User: How can a small binder cover a greasy patch on a helical surface while also satisfying the exposed loop backbone and charged side chains around it? The target is a bacteriophage CI repressor helix-turn-helix domain-containing protein from Pseudomonadota, and the design is a 66-residue minibinder.

Target sequence: MKPNQISLPLEVRPEEVMRKQSLGSAIELCAELGGYALDKTLQQELEVDKAQFSRWQSGTEGIVWPKFVRLMELCGNDAPLLWMLHQRGYDLHSIRRRETETERENRLLREENAALRRVLSGAATA

Starting design: METKEERKERALREIADALSEDEIEEAVRLFQEANLDHFEMDEIFEELIKEHPEQFHKFIRALRSS

Predicted complex (target, then binder):
């Protein structure tokens, strides 16, 4: 059971994702980063049988979005989504890094400072 | 009854329209309601990246946080 792990996604290195040759291998990376050693555990939590999971890994069946989201939530990262974006030419470096809690706070503080500076320098305070 | 291909094409059109109007949350809802498989998502992503690259970036960020 993973009661609240989804709210803190792991940082996924673009180069690891870009090396993967299939969605199945990106799913393996996703699971590895999420601490899932066995396919069976992940299959049980996804509520899919072994045959369907195998078809996802082999590329003979597509994963529907609700299951795709569930997979990433359980594993705490979005490696499979990033892999798909890479396959379409999307720049993974533009979304590579999720902010940590500290980094988010620093960015929000810097944004607040910039807004205050604009108010103080260019318009009446209020 | 709508075929799988027709559903994909309708979803693409609706999502693209939402993105063109910068309606990111609506685009996310439309995407989620379409229950696309990853092959369909792949095709839709390819088209959206070409047509609305800036809005697609916002769309992906919203998807990743939902």
């Amino acid at each position: 059971m993973k009661p609240n792990q989804i709210s803190l996604p792991l940082e996924v290195r673009p180069e690891e994702v870009m090396r993967k040759q299939s969605l199945g291998s990106a799913i393996e990376l996703c699971a590895e980063l999420g601490g899932y050693a066995l396919d069976k555990t992940l299959q049980q939590e996804l509520e899919v049988d072994k045959a369907q999971f195998s078809r996802w890994q082999s590329g003979t069946e597509g994963i529907v979005w609700p299951k795709f989201v569930r997979l990433m939530e359980l594993c705490g990262n979005d490696a499979p989504l990033l892999w798909m974006l890479h396959q379409r030419g999307y720049d993974l470096h533009s979304i590579r890094r999720r902010e940590t809690e500290t980094e988010r706070e620093n960015r929000l503080l810097r944004e607040e400072n910039a807004a205050l500076r604009r108010v103080l320098s260019g318009a009446a305070t209020a | 009854m709508e075929t799988k291909e027709e559903r994909k094409e309708r979803a693409l059109r609706e999502i693209a329209d939402a993105l063109s109007e910068d309606e990111i949350e609506e685009a996310v809802r439309l995407f989620q309601e379409a229950n696309l498989d990853h092959f369909e998502m792949d095709e839709i992503f390819e088209e959206l990246i070409k047509e609305h690259p800036e809005q697609f970036h916002k769309f992906i960020r919203a998807l990743r946080s939902s």

Expert: It has to bury nonpolar surface and replace the hydrogen bonds that polar groups lose when water leaves. All structures and effects here are computational, with a prediction rather than an assay deciding each outcome. Every variant carries swaps in the binder and is compared with the working design, the best so far.

User: Binder H38 touches target L23, G62 and M84 and hydrogen-bonds to the I63 backbone. Binder R64 forms a salt bridge with target D78 and bonds to the I95 backbone. Would you expect H38V/R64W to destabilise the complex?

Expert: Yes, it is predicted to be less stable. Valine keeps the main-chain bond to target I63 but cannot make the side-chain one. Tryptophan meets target D78, L82 and I95 without the salt bridge. Either polar loss could be responsible.

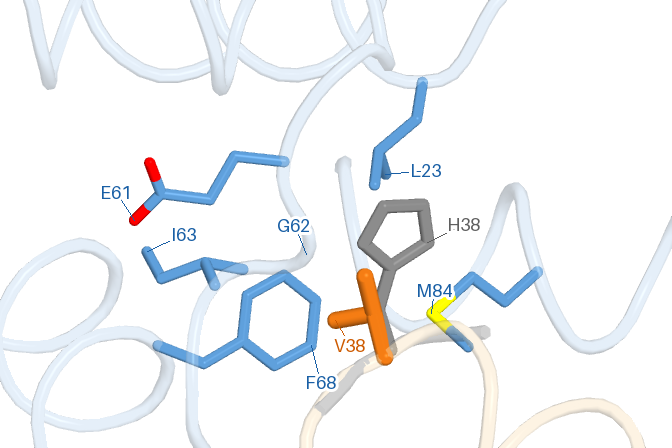
H38V beside target L23, I63, F68 and M84, with the old side chain gray, the new one orange and target residues blue. The close-ups each come from a single predicted structure, whose polar contacts are dashed; the discussion ignores those that don't recur across predictions.

User: Binder D37 lies against target G62 and V64, and binder R64 pairs with target D78. Tell me whether D37E/R64L gains or loses affinity.

Expert: Neither; predicted affinity is about the same, so the working design stays. Glutamate touches only target G62, while leucine rests against target D78, L81 and I95. Nonpolar packing may compensate for the salt bridge, or the swaps may offset each other.

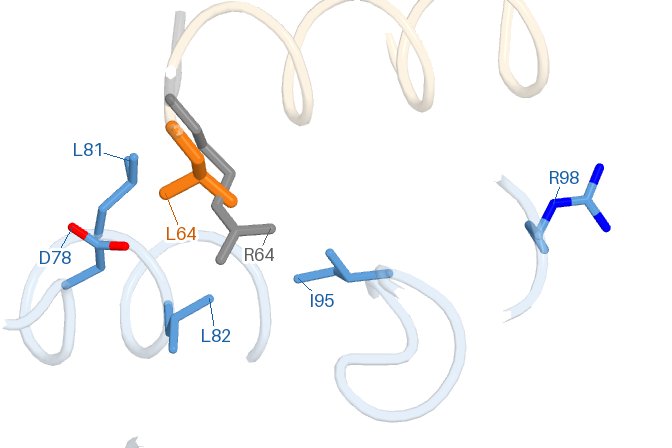
R64L with target D78, L81 and I95.

User: Binder L36 bonds backbone to backbone with target W65, and binder I49 touches target Y90. True or false: L36F/I49N changes binding very little.

Expert: False; predicted binding deteriorates. Phenylalanine preserves the backbone bond, but asparagine hardly reaches target Y90. Losing nonpolar cover on that ring is a plausible cause.

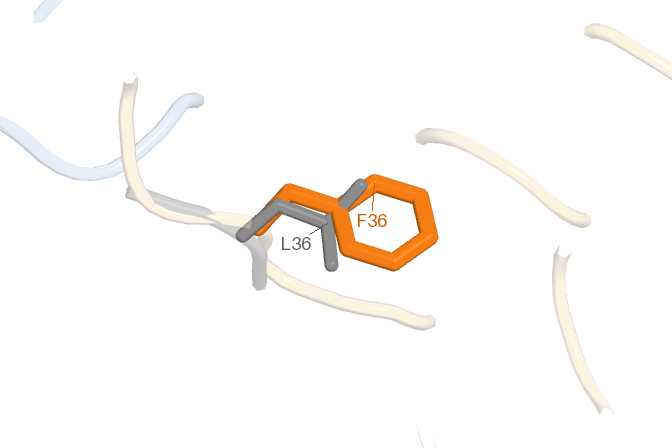
L36F, with no target residue close enough to draw.

User: Binder F39 lies over target E61 and G62, and binder M41 sits among target W65, F68 and M84. Does F39S/M41Y retain less affinity than the working design?

Expert: Yes, it is predicted to retain less. Serine makes no lasting contact. Tyrosine keeps methionine's neighbours and bonds to the target I63 backbone, while the binder's H38 side chain loses its bond there. Uncovering the target loop or disturbing that bond may outweigh the gain.

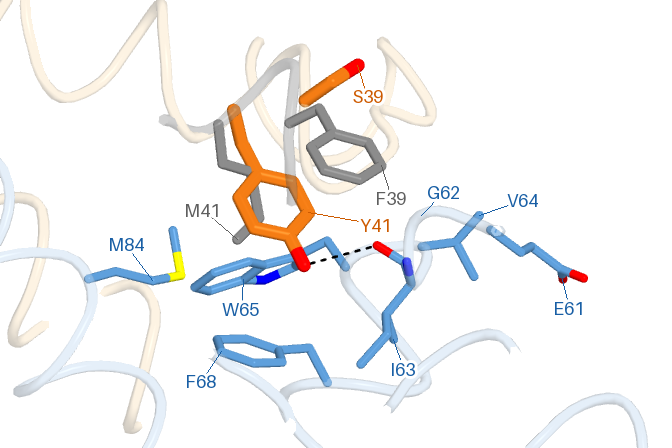
M41Y and F39S with target E61, G62, I63, W65, F68 and M84.

User: Binder M41 contacts target W65, F68 and M84, while binder F56, in helix 4, contacts target L85 and Y90. Would you expect M41V/F56L to destabilise the complex?

Expert: Yes, the modelled complex is destabilised. Valine no longer reaches target F68, and leucine loses target L85. Both smaller side chains probably fill the hydrophobic interface less well.

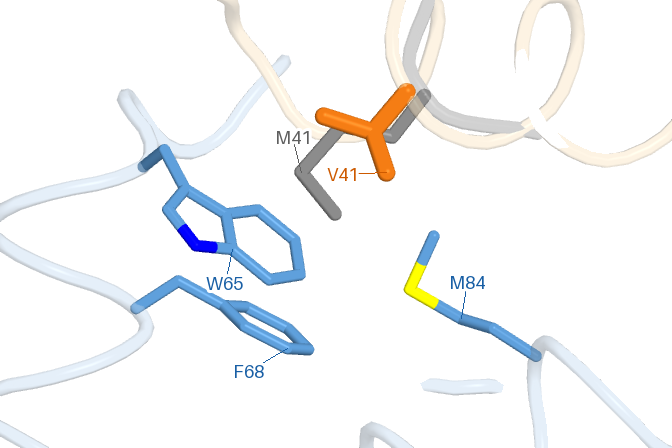
M41V with target W65, F68 and M84.

User: Binder L36 makes its backbone bond to target W65, and binder I60 rests on target L85 and I95. Tell me whether L36F/I60L gains or loses affinity.

Expert: It loses predicted affinity. Those contacts survive and leucine adds target Y90, although binder Q32 slips off target W65. The contacts offer no clear explanation.

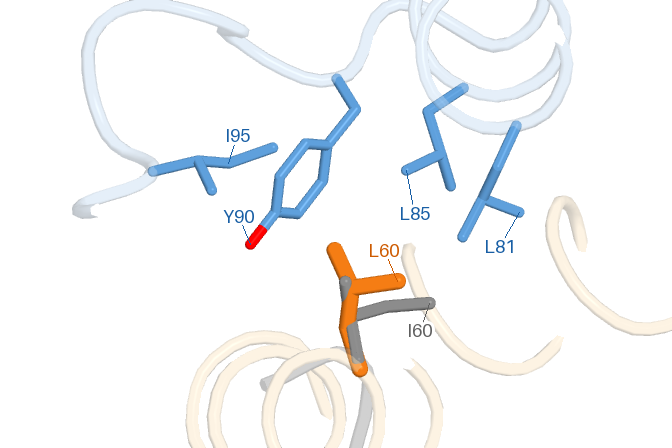
I60L with target L85, Y90 and I95.

User: Binder F39 covers target E61 and G62. Binder H57 hydrogen-bonds to target Y90 and touches S94 and I95. True or false: F39I/H57Y changes binding very little.

Expert: False; predicted binding deteriorates sharply. Isoleucine only grazes target G62, and tyrosine trades the bond with target Y90 for one to the S94 backbone. Poorer loop coverage and a ring too long for histidine's place could both contribute.

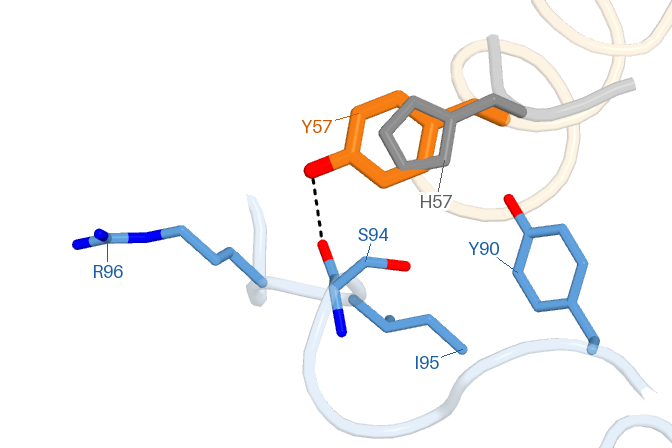
H57Y with target Y90, S94 and I95.

User: In binder helix 3, F39 meets target E61 and G62, and F45 meets target L81 and L85. Does F39T/F45W retain less affinity?

Expert: Yes, computed affinity is lower. Tryptophan keeps both target leucines and adds M84, but threonine finds no stable partner. The added packing may not repay the lost loop contact, or tryptophan may be too bulky.

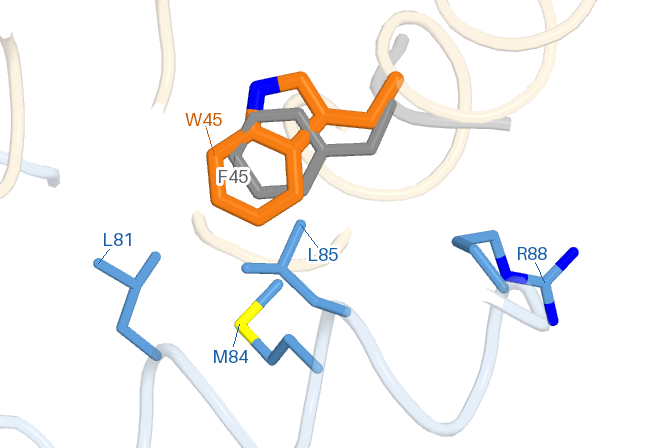
F45W with target L81, M84 and L85.

User: Binder F45 sits against target L81 and L85, and binder L63 against target W65. Would you expect F45M/L63T to destabilise the complex?

Expert: Yes, and the predicted loss is large. Methionine touches target M84 and L85 but leaves L81, while threonine still meets target W65. A flexible chain and a small polar group probably bury this greasy surface less effectively.

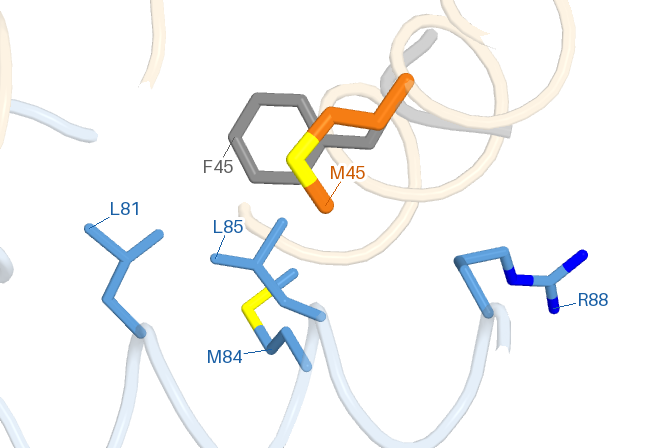
F45M with target L81, M84 and L85.

User: Binder F39 rests on target E61 and G62, and binder D42 forms a salt bridge with target R88. Tell me whether F39K/D42W gains or loses affinity.

Expert: It loses a great deal of predicted affinity. No reliable bound arrangement emerges, so the new contacts are unknown. Removing a ring and a charge pair together may be too disruptive.

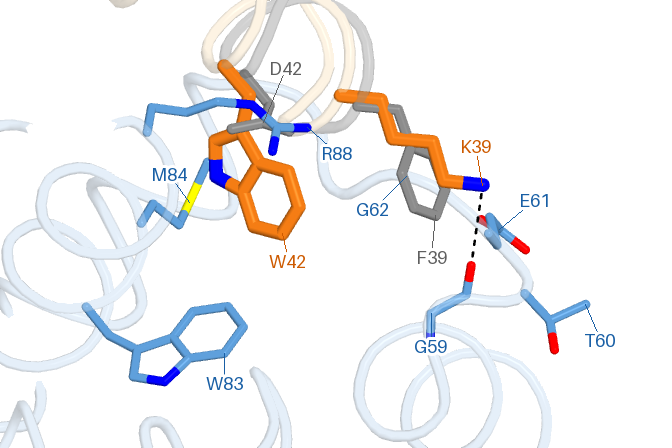
D42W and F39K with target E61, G62, M84 and R88.

User: Binder loop residue N35 touches target P66, while binder R64 engages target D78 and I95. True or false: N35R/R64L changes binding very little.

Expert: False; predicted binding improves, and this becomes the working design. Arginine still touches target P66, and leucine lies against target D78 and L81. Since R64L alongside D37E makes little difference, arginine's longer chain may help against the proline, but neither swap is tested alone.

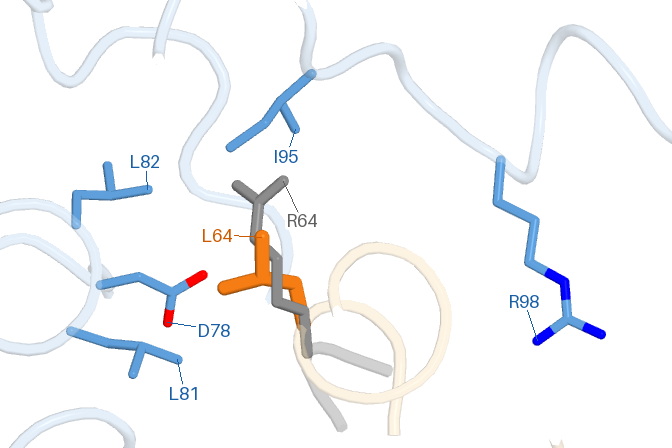
R64L with target D78, L81, L82 and I95.

User: Near the binder's C-terminus, R61 only brushes target S94, I95 and R98, and S65 has no consistent partner. Does R61Q/S65N retain less affinity than the new working design?

Expert: No, it is predicted to hold more, and both swaps carry forward. Glutamine touches target I95 and bonds to the R96 backbone, while asparagine packs against and hydrogen-bonds with target R98. Neutral amides seem well suited to the exposed backbone of this arginine-rich loop.

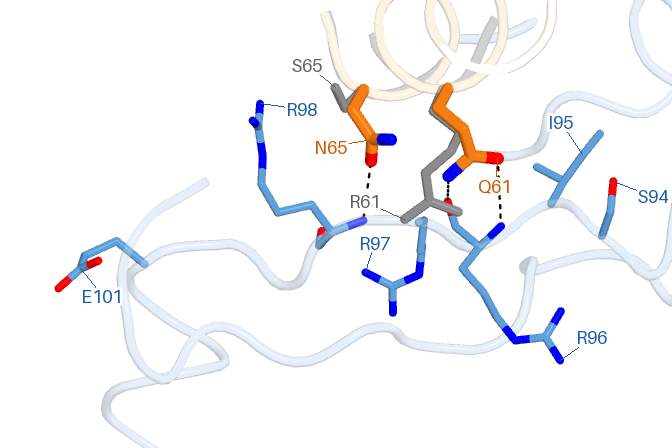
R61Q and S65N with target I95, R96 and R98.

User: Binder D42 pairs with target R88, and binder N65 now bonds to target R98. Would you expect D42I/N65R to destabilise the complex?

Expert: Yes, the prediction is a much less stable complex. Isoleucine touches target M84 and R88 without a salt bridge, and the new arginine makes no lasting contact. Both polar anchors disappear, and the target's positive loop may also repel arginine.

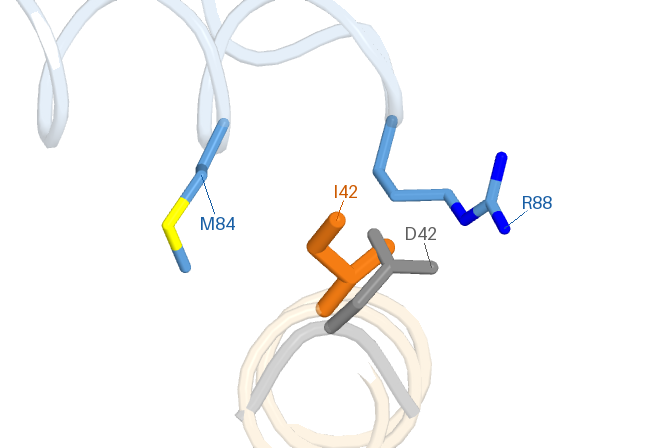
D42I with target M84 and R88.

User: Binder R35 meets target P66, and binder F39 meets target E61 and G62. Tell me whether R35N/F39P gains or loses affinity.

Expert: It loses modelled affinity. Asparagine keeps target P66, but proline scarcely reaches G62, and the binder's H38 side chain loses its bond to target I63. A looser fit on that loop is a likely cause, though undoing N35R may contribute.

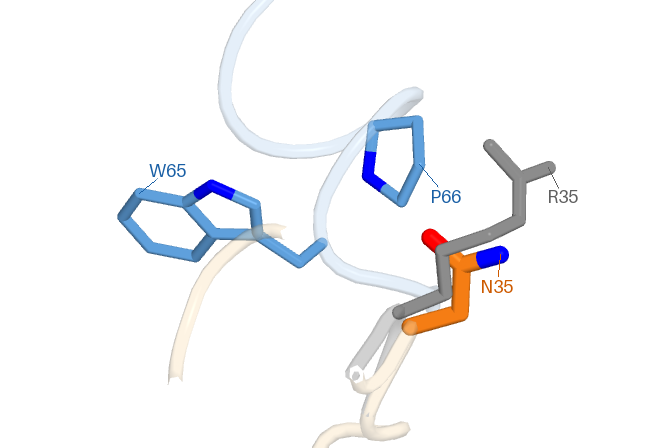
R35N with target W65 and P66.

User: Binder F39 covers target E61 and G62, and binder D42 balances the charge of target R88. True or false: F39H/D42S changes binding very little.

Expert: False; computed binding weakens. Histidine shifts to the target G59 backbone, and serine hydrogen-bonds to target R88. These bonds apparently fall short of the phenyl packing and salt bridge they replace.

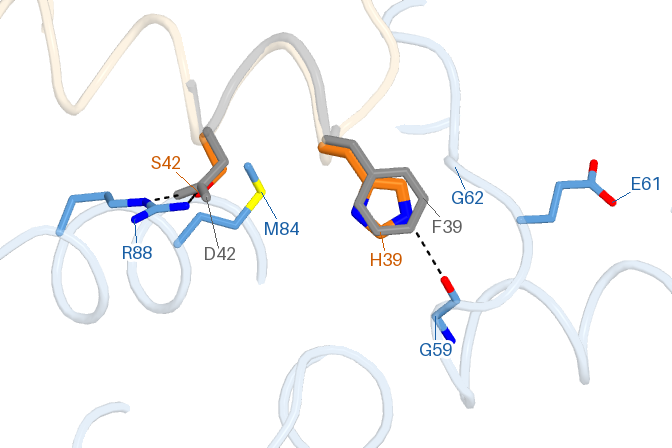
F39H and D42S with target G59, E61, G62 and R88.

User: Binder F39 lies beside target E61 and G62, and binder N65 holds target R98. Does F39D/N65E retain less affinity?

Expert: Yes, it is expected to retain far less. Neither acid finds a steady partner. Aspartate may be repelled by target E61, and glutamate cannot donate a side-chain hydrogen bond as asparagine does, so an opposite charge near target R98 seems insufficient.

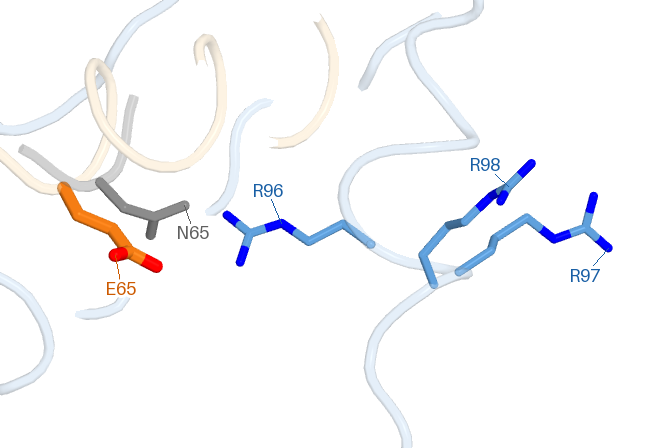
N65E with target R96, R97 and R98.

User: Binder Q32 touches and hydrogen-bonds to target W65. Binder H38 sits among target L23, G62, F68 and M84 and bonds to I63. Would you expect Q32N/H38T to destabilise the complex?

Expert: No, it is predicted to be stabilised, and both swaps join the working design. Asparagine keeps the bond to target W65. Threonine fits against target L23, I63, F68 and M84, retaining main-chain and side-chain bonds to I63. Similarly shaped valine lacks the hydroxyl, which suggests that group matters, though the accompanying swaps differ.

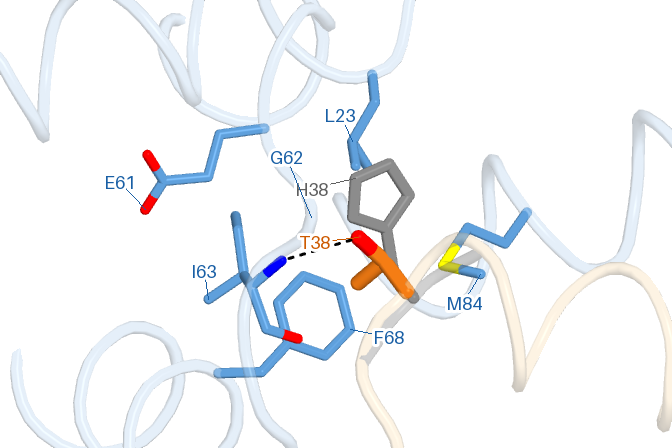
H38T with target L23, I63, F68 and M84.

User: Binder D42 and E46 both form salt bridges with target R88. Tell me whether D42K/E46V gains or loses affinity.

Expert: It loses predicted affinity. Both new side chains touch target R88, and lysine also reaches M84, but the salt bridges vanish. Putting a positive charge beside the arginine probably adds to the cost.

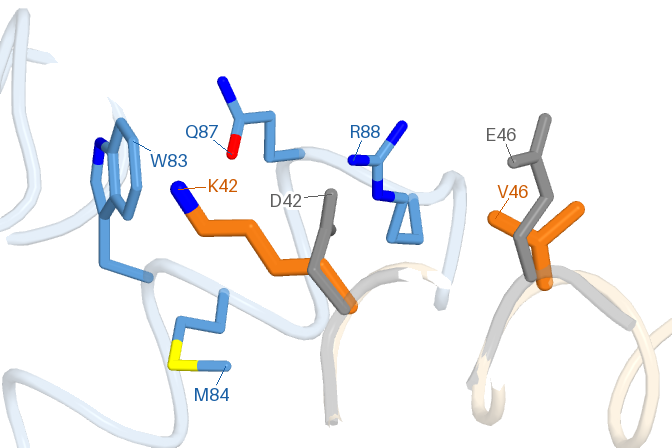
D42K and E46V with target M84 and R88.

User: Which design comes out best overall?

Expert: The one carrying Q32N/N35R/H38T/R61Q/R64L/S65N, which is predicted to bind far better than the start, with a confidently modelled interface.

Final design: METKEERKERALREIADALSEDEIEEAVRLFNEARLDTFEMDEIFEELIKEHPEQFHKFIQALLNS

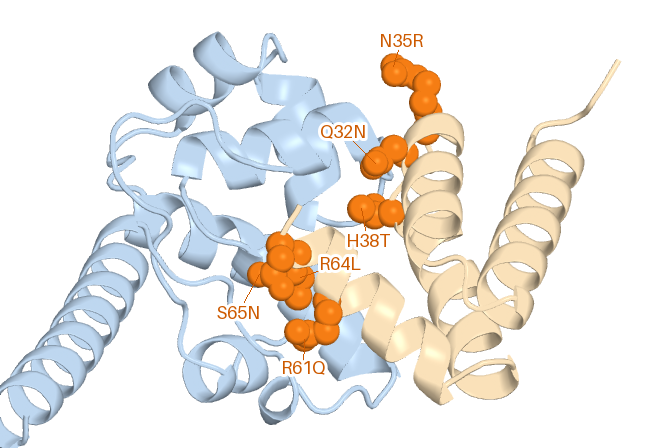
The whole final complex, with the target pale blue, the binder pale orange and side chains that differ from the start as orange spheres.

User: What does this target want from a binder?

Expert: The predictions favor a well-filled hydrophobic centre, with binder F31, M41 and L63 around target W65, and binder F45, F56, I60 and L64 across target L81, L85, Y90 and I95. Along target residues 61 to 66, they favor backbone pairing from binder 36 and 38, a small hydroxyl-bearing side chain at 38 and phenylalanine at 39, with binder N32 and R35 alongside.

At the rim, they favor acids at binder 42 and 46 facing target R88, histidine at binder 57 bonding to target Y90, and neutral amides at binder 61 and 65 for the backbone of target R96 and R98.

Because the swaps come in pairs, each preference is an inference. Still, the predictions argue against replacing binder F39, removing the acid at 42, trimming the hydrophobic side chains or putting either charge at 65.